A nanobody against a RelE/ParE family toxin from Xanthobacter

The surface covered by this nanobody is mostly one loop of its target, a type II toxin-antitoxin system RelE/ParE family toxin from Xanthobacter. The loop offers aromatic rings and backbone groups, with arginines nearby on a helix and on strands. All structures and effects on binding described here come from computation, not from experiment.

Target sequence: MSFRLRATARRNIETIDAYLRAESPAAAVRTASRFLSTFERLSLFPYSGEPSSRPGVRVTAVPGTRYIVTYRVLPTRDVEVIAVIHSAQNRKT

Starting nanobody: QVQLVESGGGLVQAGGSLRLSCAASGFTLSIVHAYWYRQAPGKEREWVAAISKSGSITEYADSVKGRFTISRDNAKNTVYLQMNSLKPEDTAVYYCYVRLGSDYWGQGTQVTVSA

This is the structural model for those sequences.
């Protein structure tokens, strides 16, 4: 089993990384490491995130950050990471 | 028919220990990863621990790392959660979960940790 990033998730990560490198290169490195660790956990245990209101879409927090991951489990049992967003952006309007 | 039945919950003092069991029937547990979840009153259900099909790989939520141990005995078709150094914050209904084409949840077992 493995993970892959949807184009939106990859762009989310690139934007976050650019922002953090401008603020603190050390914070950028720590956050990237925490994203990768979270994706690796999901690849081993796809059902370790919680169901969301959107059918087939699951969510999990990235420990030590203010980010959450949305993802789905593909028919192949691989994980597709849909988005990486700030926890404040998970609110509905 | 697929069933998961949790047991081993109860009332325990803070600092104490409990061992939960999840007995599976209607399928062979060794063909799936197994998961423990919990739900405290007024809170969303949260993931606690996971164990691979063979038992060789485990993962834990940060809040329980070092205190809880997930294990399985595939010969007994059972998954366990050993809970040590219990805190009042661990008070919840604990659920066993597997994905076997569909989602299967146990009915849960209550764990209450008193101060």
């Amino acid at each position: 089993m493995s993970f892959r990033l949807r184009a939106t998730a990859r762009r989310n990560i690139e934007t976050i990384d650019a922002y953090l490198r401008a603020e603190s290169p050390a914070a950028a490195v720590r956050t990237a490491s925490r994203f990768l660790s979270t994706f690796e956990r999901l690849s081993l245990f796809p059902y370790s995130g919680e169901p969301s209101s959107r059918p087939g879409v699951r969510v999990t927090a990235v420990p030590g950050t203010r980010y959450i991951v949305t993802y789905r489990v593909l028919p192949t049992r691989d994980v597709e990471v849909i988005a990486v967003i700030h926890s404040a952006q998970n609110r509905k309007t | 028919q697929v069933q998961l039945v949790e047991s081993g919950g109860g009332l325990v003092q803070a600092g104490g220990s409990l061992r939960l069991s999840c007995a599976a029937s209607g399928f062979t547990l060794s063909i799936v990863h197994a998961y423990w979840y919990r739900q405290a009153p007024g809170k969303e259900r949260e993931w606690v621990a996971a164990i691979s099909k063979s038992g060789s790989i485990t993962e834990y939520a940060d809040s329980v790392k070092g205190r809880f141990t997930i294990s399985r005995d595939n010969a007994k078709n059972t998954v366990y959660l050993q809970m040590n150094s219990l805190k009042p914050e661990d008070t919840a209904v604990y659920y066993c979960y597997v994905r076997l084409g569909s989602d299967y949840w146990g009915q849960g077992t209550q764990v209450t940790v008193s101060a």

Residues are numbered sequentially along each chain, not by an antibody scheme. In the starting model, binder H33, A50, S52, I57 and E59 gather around target F45, while binder Y97 and R99 meet target Y47. Binder Y35 touches both rings. In the framework, Y37 hydrogen-bonds to the target loop's backbone and to R58, and W47 rests against target R41 and S48. Each step mutates the current lead, initially this design, and is compared with it.

The first step, Y97K, replaces a CDR3 ring that lies against target Y47. It is predicted to destabilize the complex, and the starting design stays. No reliable pose emerges, but a positive charge may be unwelcome near target R58.

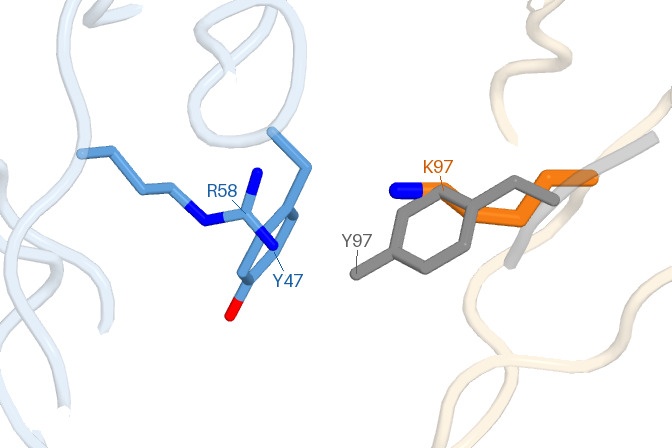
Y97K beside target Y47 and R58, with the old side chain gray, the new one orange and target residues blue. Here and below, any dashes link polar atoms that lie close in one sampled model; the text follows the consensus of the predictions, so the two can differ.

Next comes Y35H/S52R/R99E. In CDR1, Y35 contacts target F45, Y47 and S48 and hydrogen-bonds to the Y47 backbone; S52 touches F45, and R99 touches Y47. The combination is predicted to be strongly deleterious and is dropped. Its placement is uncertain, and no single mutation can be blamed.

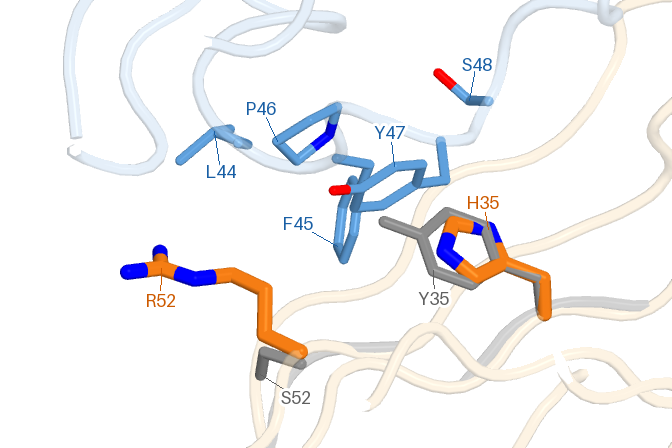
Y35H and S52R, laid onto the lead's pose, near target F45, Y47 and S48.

Y35I/I51G/R99P changes the same tyrosine and arginine, along with a CDR2 isoleucine that only grazes target F45. Marked destabilization is predicted, with no dependable pose. Isoleucine lacks the tyrosine's hydroxyl, and glycine and proline could also disturb the binder's backbone.

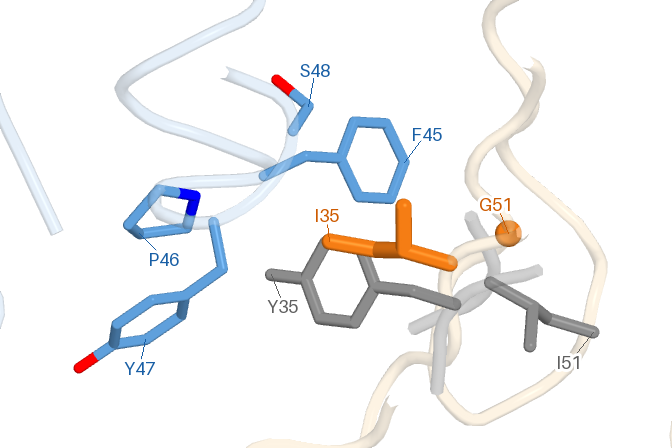
Y35I and I51G with target F45, P46, Y47 and S48.

Y35S/I57F pairs a small residue at 35 with a ring in place of I57, which leans on target F45. This is predicted to destabilize the complex greatly. The pose is unresolved, though serine plausibly cannot span the distance that tyrosine covers.

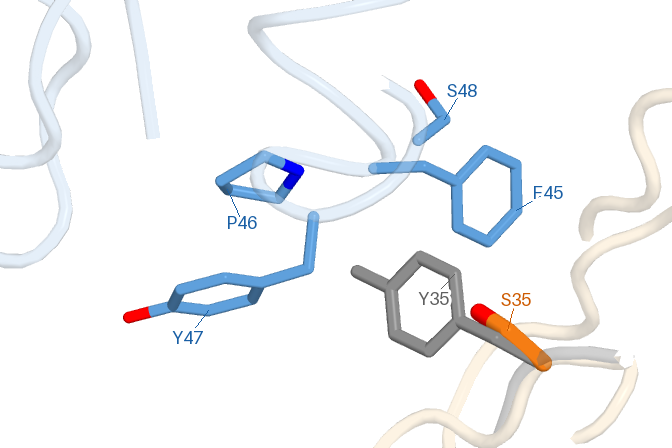
Y35S, laid onto the lead's pose, facing target F45 through S48.

In Y35I/T58P, the tyrosine's contacts with the loop are again at stake, together with a binder threonine that scarcely reaches target F45. The pair is predicted to be highly deleterious. Without a trustworthy pose, lost packing cannot be separated from possible strain due to proline.

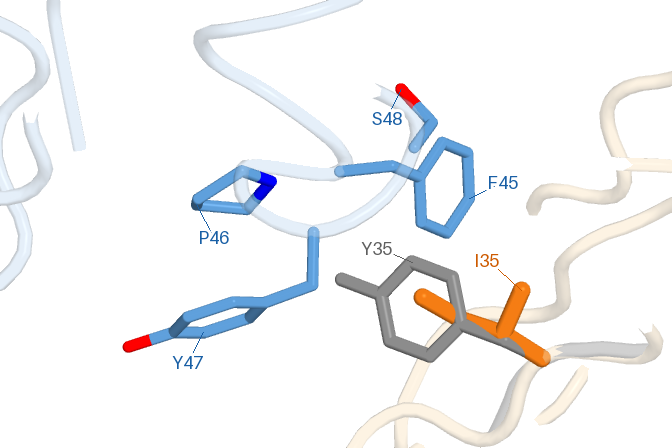
Y35I on the lead's pose, with target F45 through S48.

Y35H alone then alters the residue touching target F45, Y47 and S48. The predicted destabilization is large, and the binder has no convincing placement. This isolates position 35: even another ring capable of hydrogen bonding falls short, probably because it lacks tyrosine's reach and packing surface.

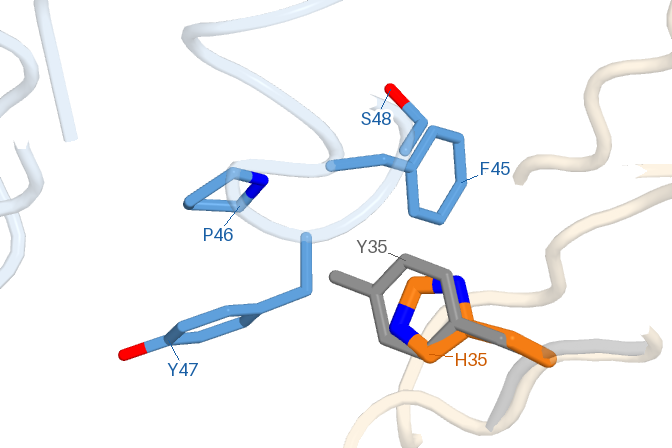
Y35H, superimposed on the lead's pose, beside target F45, Y47 and S48.

Y35H/I51F adds a larger residue at 51, where isoleucine makes only glancing contact with target F45. It too is predicted to be strongly deleterious, with no settled pose. Phenylalanine evidently does not compensate for the histidine, and the starting design remains the current lead.

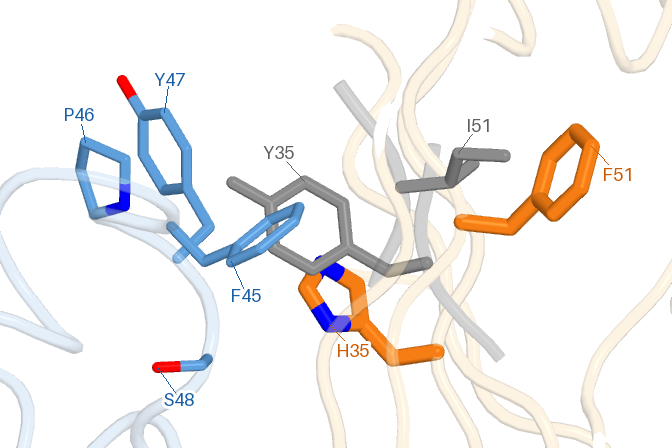
Y35H and I51F near target F45, P46, Y47 and S48.

E59A shortens a CDR2 side chain that lies against target R41 and F45. It is predicted to stabilize the complex greatly and becomes the current lead. Alanine keeps only the F45 contact, and binder K53 now sits near the like charge of target R77. These contacts do not explain the gain. Perhaps burying a carboxylate beside the ring costs more than the neighboring arginine repays.

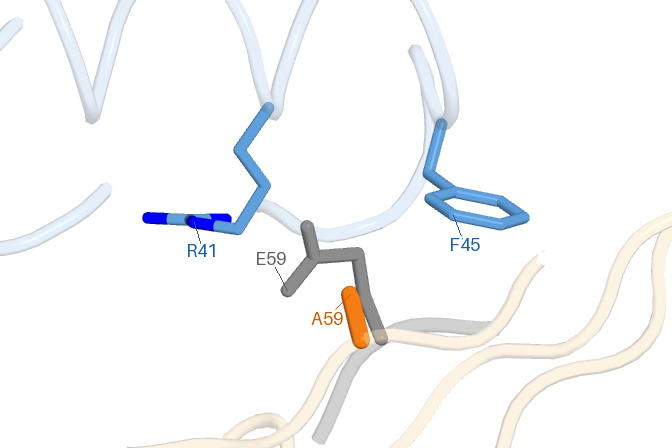
E59A next to target R41 and F45.

H33R replaces a CDR1 histidine resting on target F45. The mutation is predicted to be deleterious and is not kept. Yet arginine retains F45, reaches target M1 and hydrogen-bonds to the L44 backbone, while binder A59 gains contact with R41. The added contacts leave the loss unexplained, although a long cation may suit this arginine-bordered site poorly.

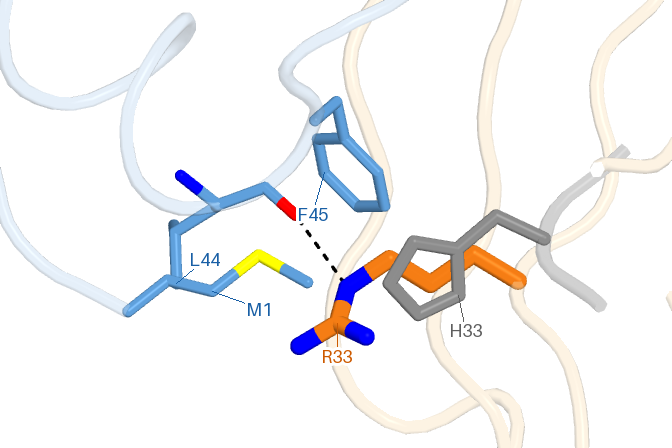
H33R with target M1, L44 and F45.

S52P/I57Y/T58R reworks CDR2, where S52 and I57 touch target F45 and T58 barely does. Severe destabilization is predicted, so the lead is unchanged. No credible pose results; crowding around F45 and a distorted loop are both possible causes.

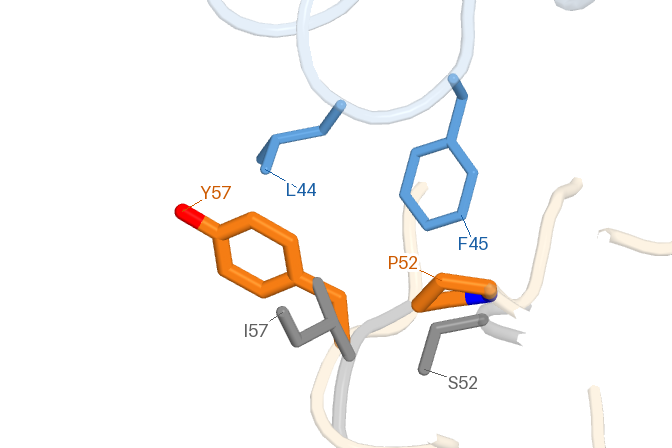
I57Y and S52P, laid onto the lead's pose, near target L44 and F45.

A59R/Y97S/R99F involves both target rings: A59 touches F45, while Y97 and R99 touch Y47, with R99 also close to target R58. The set is predicted to destabilize the complex and is discarded. R59 contacts target L44 and F45, F99 meets Y47, and S97 has no steady partner. The pose shifts, parting binder K53 from target R77 but breaking the hydrogen bond from Y35 to the Y47 backbone. That break may account for the loss, though its cause is not isolated.

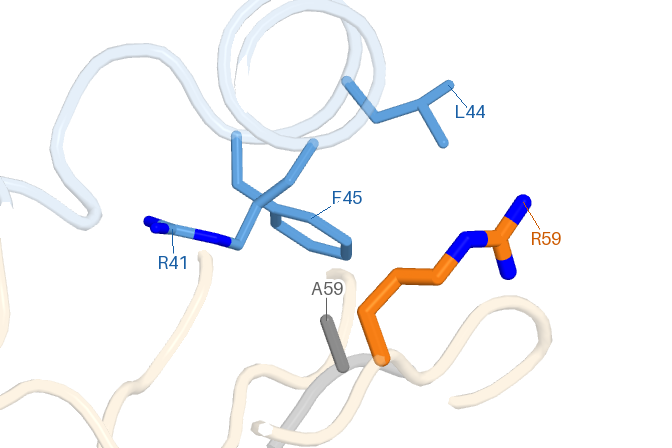
A59R among target R41, L44 and F45.

Y35R/I51M/Y97N exchanges both binder tyrosines that contact target Y47, plus the isoleucine at the fringe of F45. The prediction is strongly deleterious, and the pose is uncertain. Arginine has length but presumably cannot reproduce the ring packing at 35, although the other mutations may contribute.

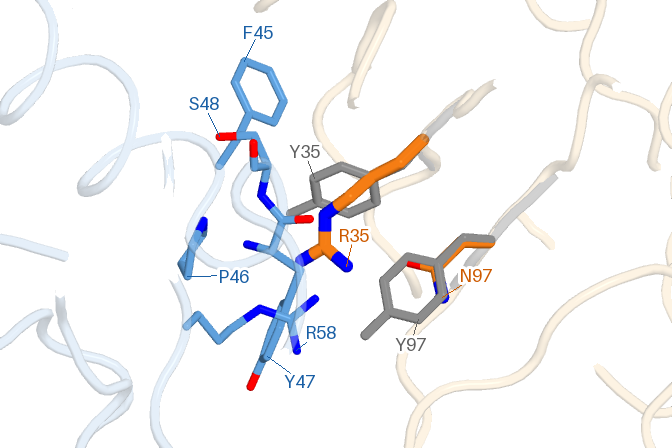
Y35R and Y97N, placed on the lead's pose, with target F45, Y47, S48 and R58.

I51V/R99F trims that fringe isoleucine and replaces the arginine lying against target Y47 near R58. The pair is predicted to be beneficial and becomes the current lead. V51 still only brushes F45, F99 packs against Y47, and binder W47 gains a backbone hydrogen bond to target E50. Keeping the packing while removing charge repulsion is a plausible reason, but neither mutation is tested alone, and F99 did not suffice in its earlier combination.

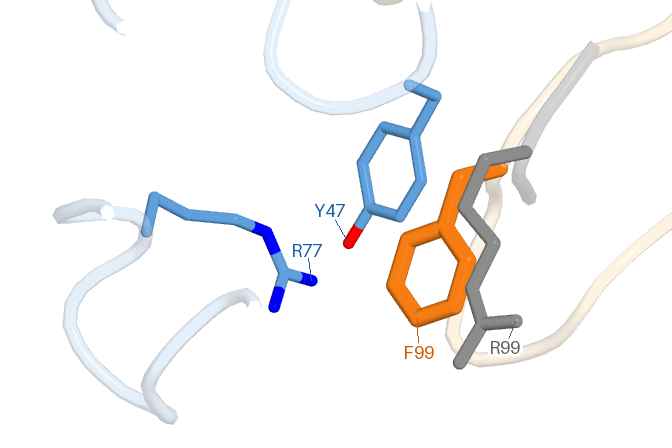
R99F with target Y47 and R77.

I57V removes a methyl group from a side chain touching target F45. It is predicted to be neutral, and the lead stays as it is. Valine holds the same contact, suggesting that the methyl is dispensable. A new contact between binder W105 and target P51 brings no evident net gain.

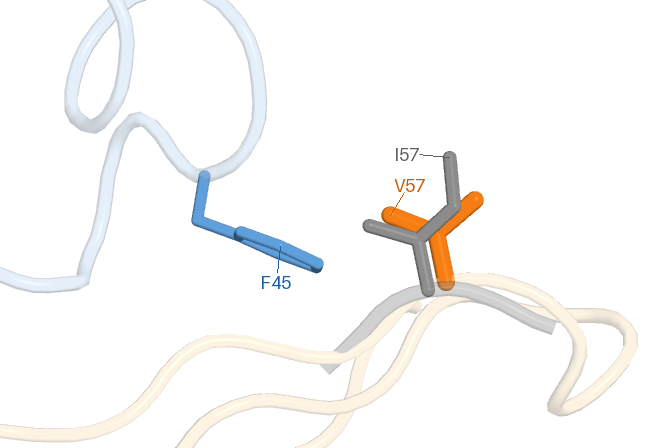
I57V against target F45.

H33Q/I57V/Y97Q combines that trim with two glutamines. In the current lead, H33 touches target F45 and hydrogen-bonds to the L44 backbone, while Y97 packs on Y47 and hydrogen-bonds to R58. The trio is predicted to stabilize the complex and is carried forward. Q33 and V57 preserve their predecessors' contacts, whereas Q97 only skims Y47 and R58. Binder Y37 and W105 gain packing on target G49 and P51, respectively, and the W47 bond to target E50 is lost. The binder may settle differently along the loop. Since I57V alone was neutral, one or both glutamines probably contribute.

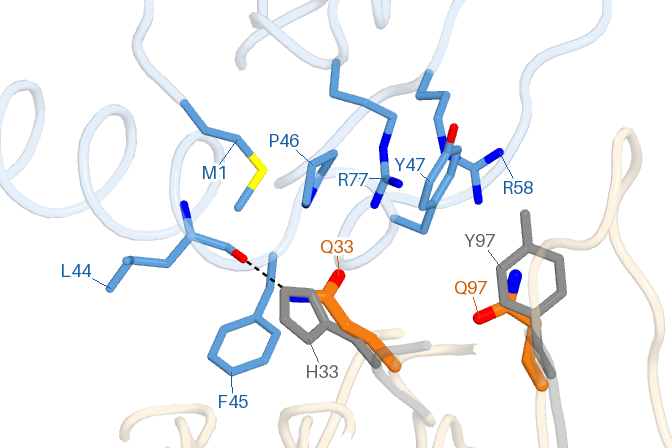
H33Q and Y97Q with target L44, F45, Y47 and R58.

Q33N/A59E shortens the glutamine bonded to the target L44 backbone and restores glutamate where alanine touches F45. The pair is predicted to be deleterious and is set aside. Both new residues contact F45, but N33 lacks the hydrogen bond. Shorter reach and the returning carboxylate could each play a part.

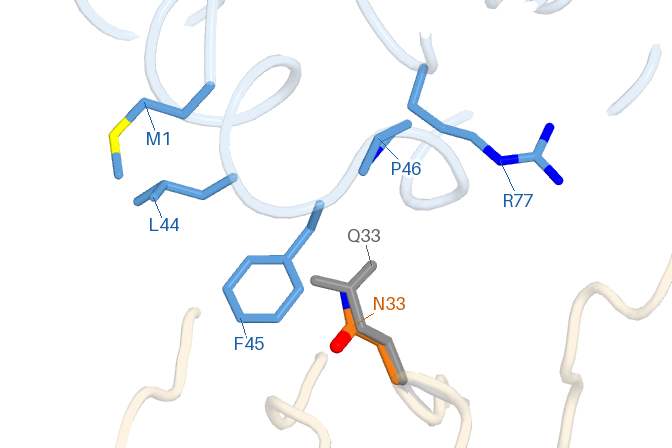
Q33N near target L44, F45 and P46.

The best design overall is therefore H33Q/I51V/I57V/E59A/Y97Q/R99F. It has a confidently modelled interface and is predicted to form a far more stable complex than the starting nanobody.

Final nanobody: QVQLVESGGGLVQAGGSLRLSCAASGFTLSIVQAYWYRQAPGKEREWVAAVSKSGSVTAYADSVKGRFTISRDNAKNTVYLQMNSLKPEDTAVYYCQVFLGSDYWGQGTQVTVSA

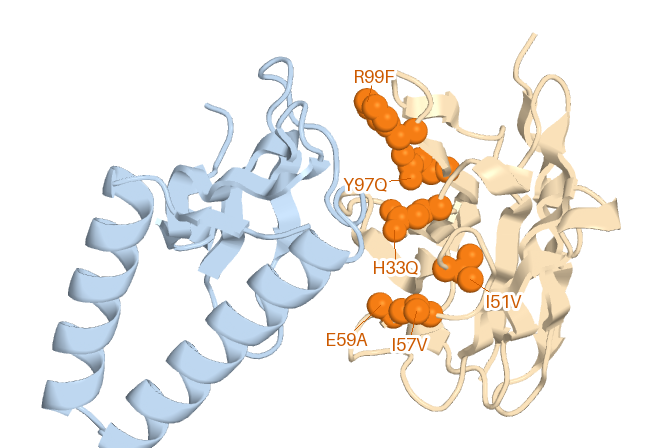
The final complex, with the target pale blue, the binder pale orange and side chains that differ from the start as orange spheres.

On this target, the predictions favor a binder that covers F45 and Y47 while hydrogen-bonding to the loop backbone. Binder position 35 calls for tyrosine: every variant replacing it fares far worse, though only histidine is tested alone. Around target F45, they favor alanine at binder position 59, isoleucine or valine at 57, and an uncharged residue at 33 long enough to reach the L44 backbone. By target Y47, phenylalanine at 99 and glutamine at 97 suit the best model, each with support only from combinations. Binder Y37 and W47 also carry the interface, and D103 forms a salt bridge with target R58, but none of these is varied. The predictions argue against glutamate at 59, arginine at 33 and lysine at 97, and less certainly against prolines or added bulk in CDR2.